User: The target is a HeH/LEM domain-containing protein from Variovorax: MELVEVEILTQTITQRYGVLSQGDILRTDAAFARHLVKESFSGKYVNPKDDVEPTTDTVADGPKPSDGLTVTELKAALEGKGIPIPEGAKKPDLVALLDGAA

The starting design is a 76-residue minibinder: SPPLITVDDLADMLQKIVDKVAKDPKVTDKDFVKDVVYVRNEYNKSLEEHGEEESDEAEKAFDKANLQNRAIMKNR

Where do they meet?

Advisor: Binder helices 2 and 3 cover the target's loop from Thr10 to Val19 and its helical surface around Phe32, His35 and Ser40. All structures and outcomes here are model predictions, untested by experiment.

User: The first trial is E54N. The binder's loop residue Glu54 rests against target Gln15 and forms a salt bridge with Arg16. What happens?

Advisor: Predicted binding is about the same, so the starting design stays. Asn54 hydrogen-bonds to Gln15, perhaps offsetting the lost salt bridge.

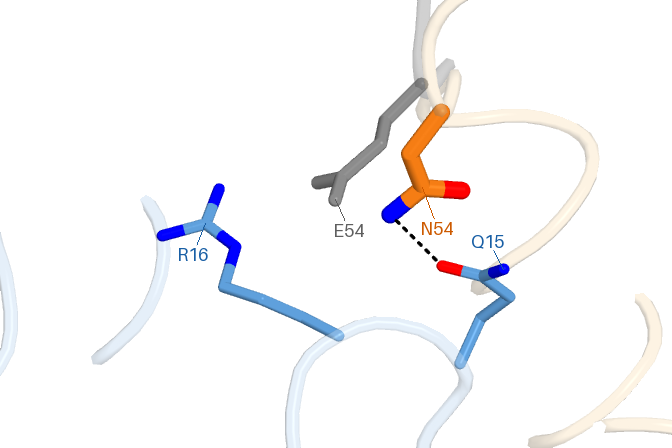
E54N beside target Gln15 and Arg16, with the old side chain gray, the new one orange and target residues blue. Dashes in these pictures mark polar contacts in a single prediction; the text follows the consensus of the predictions, so the two can differ.

User: What about S55D? Ser55, in the same binder loop, has no lasting target contact.

Advisor: It comes out level in the prediction and is not kept. Asp55 finds no steady partner either.

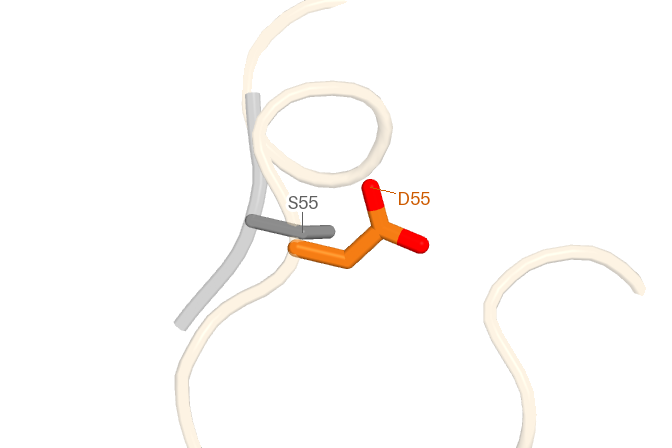
S55D, with no target residue close enough to draw.

User: Next are D29Q, D56I and D63L together. Binder Asp29, in helix 2, hydrogen-bonds to target Gln11. In helix 3, Asp56 has no steady contact, while Asp63 hydrogen-bonds to target His35 and Ser40, near Glu39.

Advisor: This variant is predicted to bind better and becomes the best design so far. Gln29 keeps the Gln11 bond, while Ile56 and Leu63 both settle against target Phe32 and His35. Covering those rings and removing a negative charge near Glu39 plausibly help, though no single substitution can take the credit.

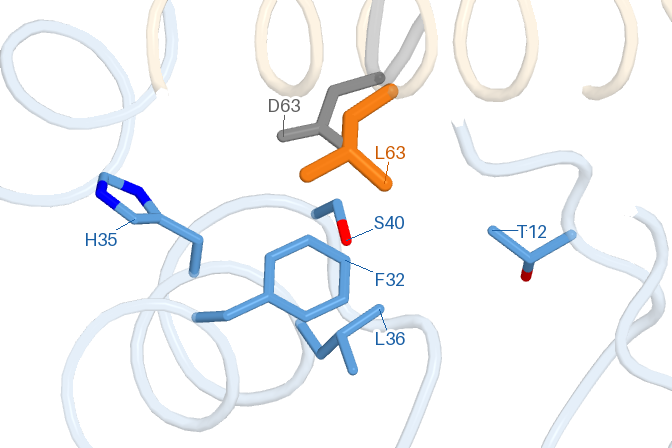
D63L among target Phe32, His35, Leu36 and Ser40.

User: And E54N on this new design, where Glu54 lies against target Gln15 and Arg16?

Advisor: Here it comes out ahead in the prediction and is carried forward. Asn54 again hydrogen-bonds to Gln15. This time Glu54 has no salt bridge to give up, which may explain the difference.

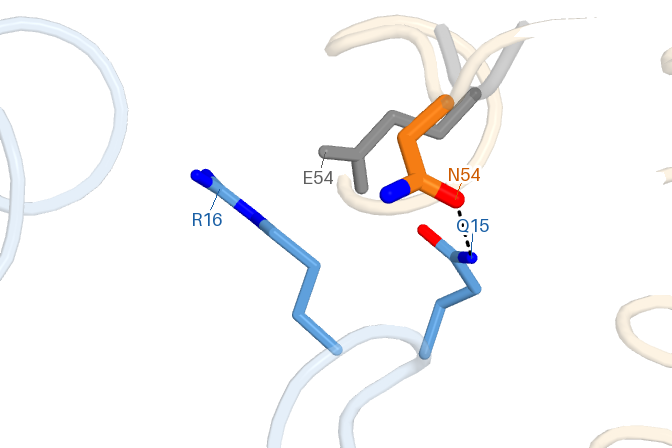
E54N next to target Gln15 and Arg16.

User: What does R70T do? Arg70, in binder helix 3, touches target Thr10 and hydrogen-bonds to Thr12, Ser42 and the backbones of Gln11 and Ser40.

Advisor: The variant is predicted to bind far worse. Thr70 only grazes Thr10, and is probably too short to bridge the two target segments.

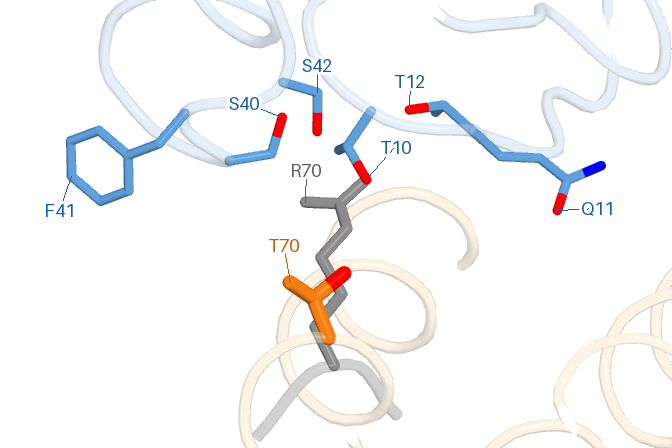
R70T near target Thr10, Gln11, Thr12, Ser40 and Ser42.

User: How about V36K with E59F? Binder Val36, in helix 2, touches target Ile13. Glu59, in helix 3, bonds to the backbones of target Gln15 and Arg16, pairs with Arg16's charge and touches Phe32.

Advisor: The pair falls far behind in the prediction, with no reliable placement on the target. Either a charge beside Ile13 or the loss of Glu59's polar bonds could be responsible.

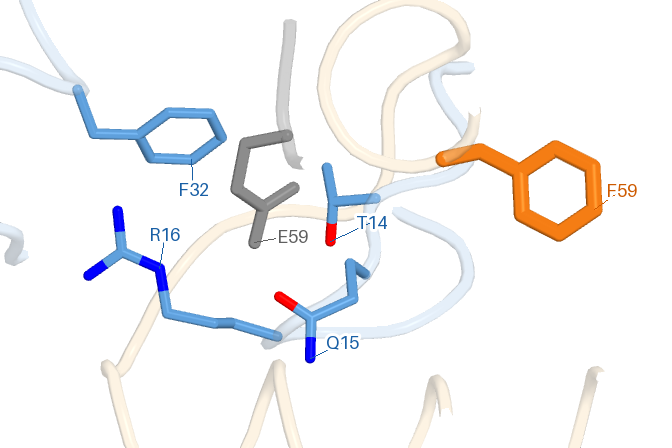
E59F laid onto the earlier pose, with target Thr14, Gln15, Arg16 and Phe32.

User: And L63Y? Binder Leu63 nestles among target Phe32, His35, Leu36 and Ser40.

Advisor: Predicted binding is much worse. Tyr63 retains His35 and Ser40 but loses Phe32 and Leu36, suggesting that its bulky, polar-tipped ring fits this nonpolar patch poorly.

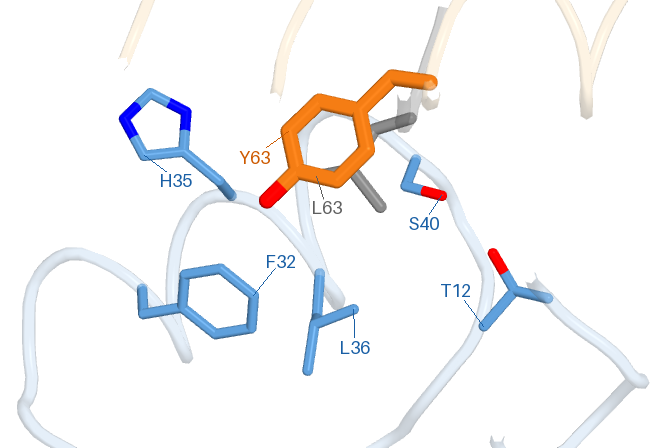
L63Y facing target Phe32, His35, Leu36 and Ser40.

User: What if R70M replaces the binder arginine that links the target's Thr12 and Ser42 segments?

Advisor: That also comes out far behind in the prediction. Met70 rests on Thr10 but makes none of the hydrogen bonds, so length without polar groups appears insufficient.

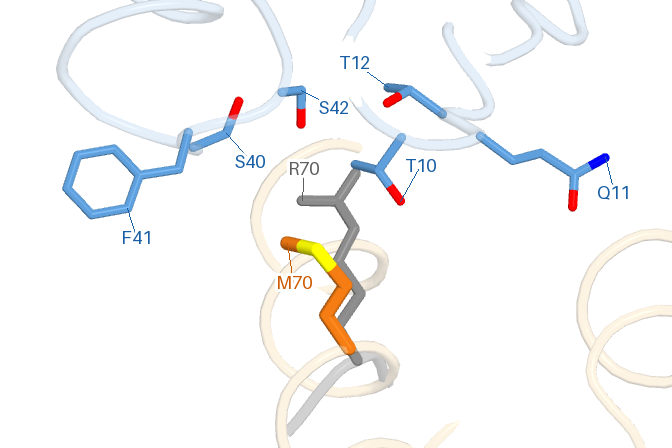
R70M near target Thr10, Gln11, Thr12, Ser40 and Ser42.

User: Now L63F with L67M, both in binder helix 3. Leu63 covers the target's Phe32 and Leu36 patch, and Leu67 touches target Ser40.

Advisor: Together they are predicted to bind worse. Phe63 keeps leucine's partners and Met67 additionally reaches target Phe41, but binder Ile56 leaves target Phe32 and Glu59 loses its salt bridge. The added bulk may shift the helix.

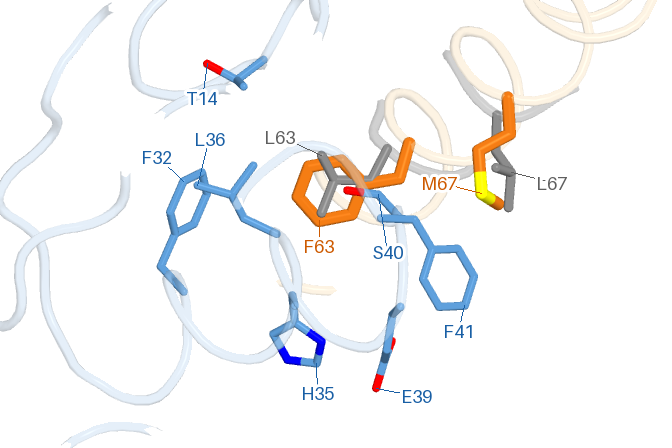
L63F and L67M with target Phe32, His35, Leu36, Ser40 and Phe41.

User: How does E59P fare, replacing the binder glutamate that holds target Gln15 and Arg16?

Advisor: It lands far behind in the prediction, and its position on the target is uncertain. Proline cannot make glutamate's bonds and may also distort helix 3.

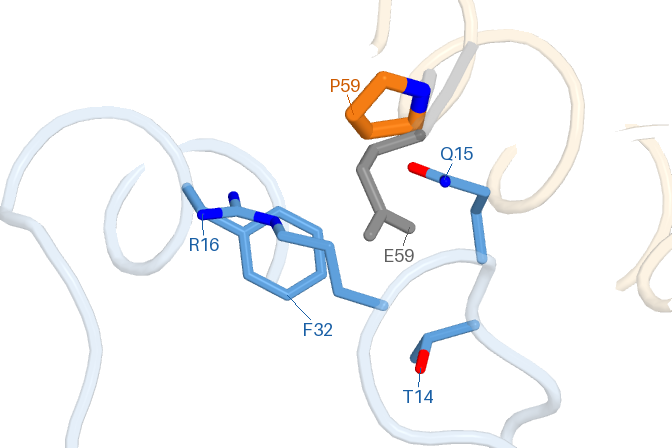
E59P laid onto the earlier pose, with target Thr14, Gln15, Arg16 and Phe32.

User: What about V27A with E53P? Both sit in binder loops without steady target contacts.

Advisor: The pair is predicted to bind better, giving a new best design so far. Neither new residue engages the target, though binder Asn54 now leans on target Arg16. Proline might stiffen that loop, but the contacts leave the gain largely unexplained.

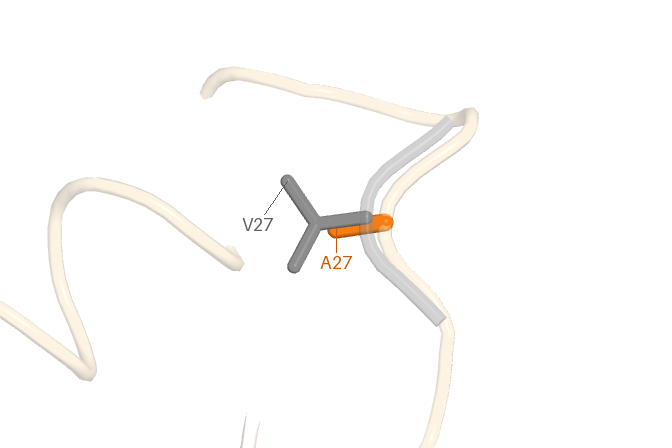
V27A, with no target residue close enough to draw.

User: Then N41K with N54M? Asn41, in binder helix 2, has no regular partner, while Asn54 bonds to target Gln15 and touches Arg16.

Advisor: This variant is predicted to bind far worse, with no dependable docked structure. Methionine cannot supply asparagine's hydrogen bond, a possible cause, but Lys41 may contribute too.

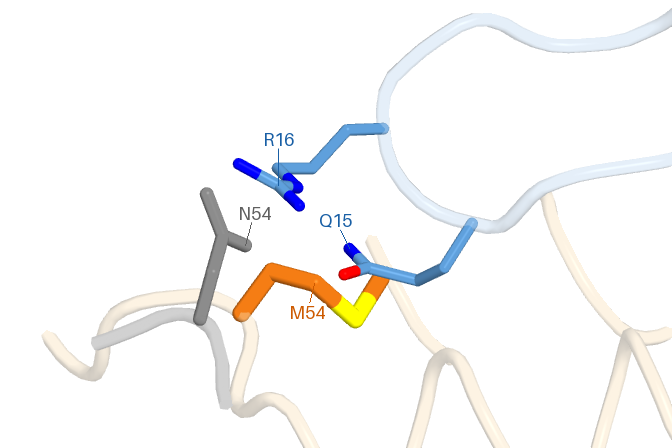
N54M laid onto the earlier pose, with target Gln15 and Arg16.

User: Consider K23E, N54P and L63D. Lys23, in binder helix 1, has no steady contact; Asn54 meets target Gln15 and Arg16, and Leu63 the Phe32 patch.

Advisor: They come out far behind in the prediction. Glu23 stays unengaged, Pro54 hardly reaches Gln15, and Asp63 contacts only Ser40. Binder Glu59 also loses its salt bridge, so both polar and nonpolar losses probably matter.

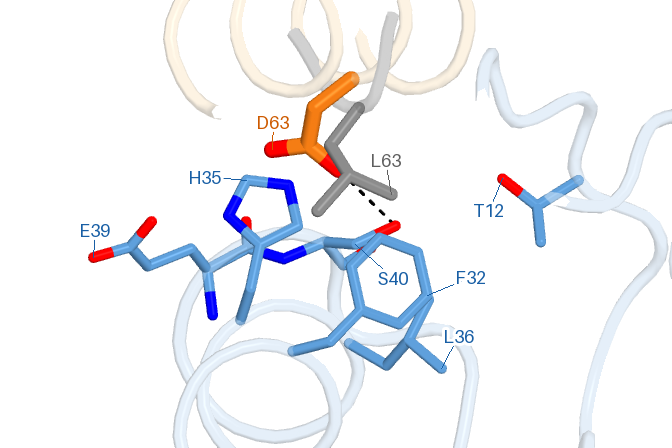
L63D among target Phe32, His35, Leu36, Glu39 and Ser40.

User: Suppose N54P and L63D come with I56D instead, replacing the binder isoleucine on target Phe32 and His35?

Advisor: Again the variant is predicted to bind much worse. Pro54 just brushes Gln15, Asp56 has no steady partner, and Asp63 bonds to His35 but sits near Glu39's like charge. This undoes much of the nonpolar cover gained earlier, a likely part of the cost.

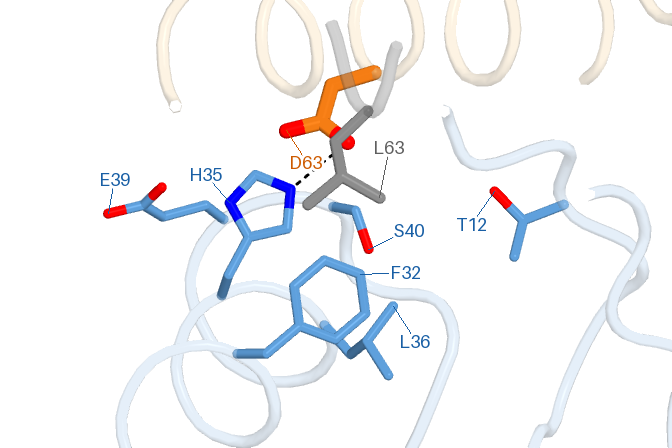
L63D with target Phe32, His35, Leu36, Glu39 and Ser40.

User: And E59D? Binder Glu59 touches target Thr14, Gln15, Arg16 and Phe32, with backbone hydrogen bonds and a salt bridge.

Advisor: The prediction puts it far behind. Asp59 keeps the Arg16 salt bridge but loses the bonds to the Gln15 and Arg16 backbone. It is one carbon shorter, so reach seems to matter beyond charge alone.

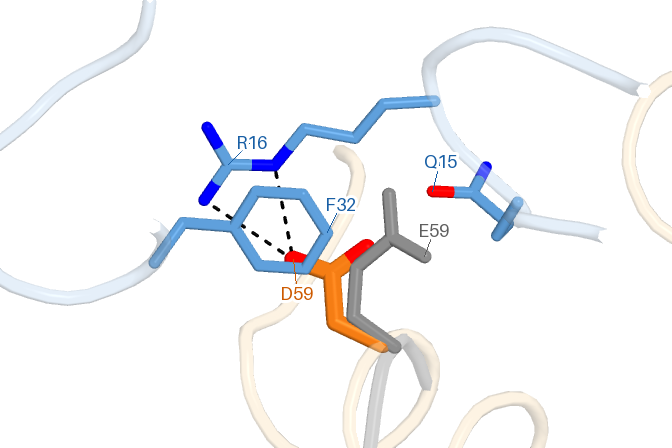
E59D beside target Gln15, Arg16 and Phe32.

User: What of Y43H? Tyr43, in binder helix 2, lies against target Gln15.

Advisor: It is predicted to bind worse. His43 adds a hydrogen bond to Gln15, but binder Arg40 and Asn44 lose their bonds to the backbones of target Arg16 and Gln15, respectively. The new bond may come at the expense of its neighbors.

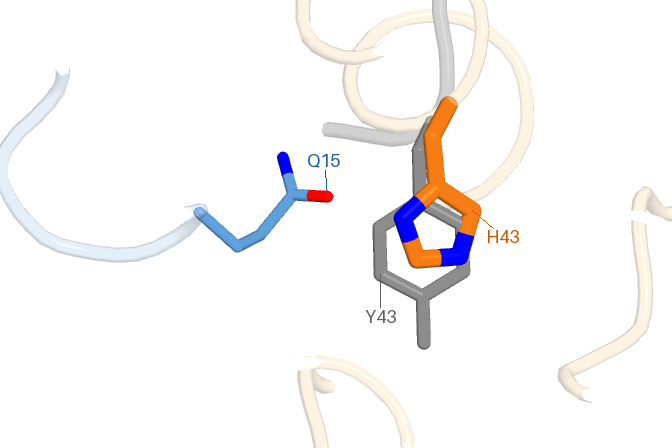
Y43H beside target Gln15.

User: How do I56S, E59K and R70K do together? Binder Ile56 covers target Phe32 and His35, Glu59 holds Gln15 and Arg16, and Arg70 bridges Thr12 and Ser42.

Advisor: They trail far behind in the prediction, and no trustworthy pose emerges. Serine offers less nonpolar surface, Lys59 could repel Arg16, and Lys70 has fewer hydrogen-bond donors than arginine; their effects cannot be separated.

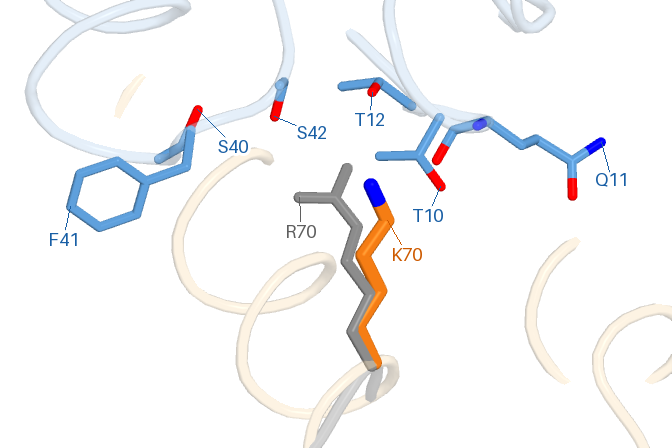
R70K laid onto the earlier pose, with target Thr10, Gln11, Thr12, Ser40 and Ser42.

User: And Q29S, V37F and N66Q? Binder Gln29 bonds to target Gln11, and Val37, also in helix 2, skims Ile13 and Val19. Asn66, in helix 3, touches Thr12 and bonds to Ile13's backbone.

Advisor: This set is predicted to bind far worse, with no convincing placement. Changed reach at 29 or 66, or crowding at 37, could each be the cause.

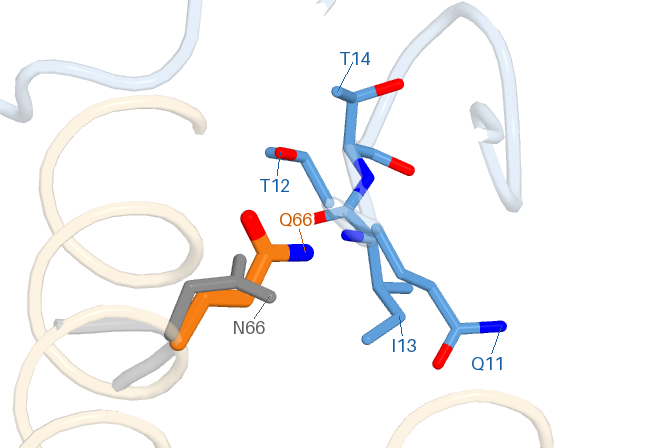
N66Q laid onto the earlier pose, with target Gln11, Thr12, Ile13 and Thr14.

User: Which design is best overall?

Advisor: The one carrying V27A, D29Q, E53P, E54N, D56I and D63L: SPPLITVDDLADMLQKIVDKVAKDPKATQKDFVKDVVYVRNEYNKSLEEHGEPNSIEAEKAFLKANLQNRAIMKNR

It is predicted to bind far better than the starting design, and its interface is modelled with confidence.

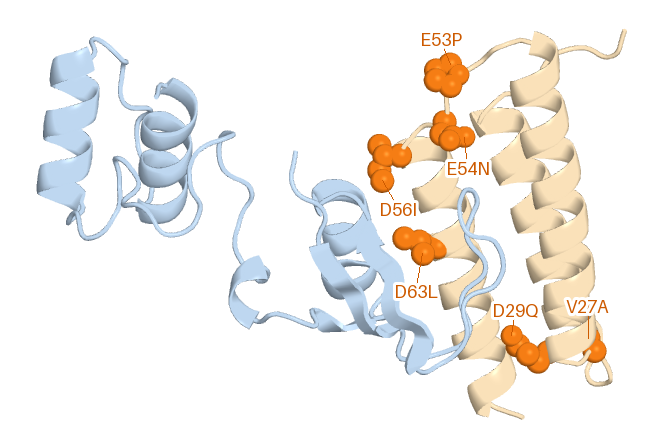
The final complex, with the target pale blue, the binder pale orange and changed side chains as orange spheres.

User: So what does this target want from a binder?

Advisor: The predictions favor precise hydrogen bonds to its loop alongside compact nonpolar cover for its helix. Binder Glu59 reaches the backbone of target Gln15 and Arg16, and Arg70 ties the Thr12 and Ser42 segments together. Binder Asn54 and Tyr43 suit target Gln15, while Ile56 and Leu63 suit the surface around target Phe32 and His35.

Binder Arg40, Asn44 and Asn66 also bond to the loop's backbone, Gln29 bonds to target Gln11, and binder Phe32, Val33 and Val36 surround target Ile13, though none is varied alone.

The predictions argue against shortening Glu59 or removing its charge, giving up Arg70's hydrogen bonds, and placing tyrosine at 63. Less certainly, since they come in combinations, they disfavor phenylalanine at 63, aspartate at 56 or 63, and proline or methionine at 54.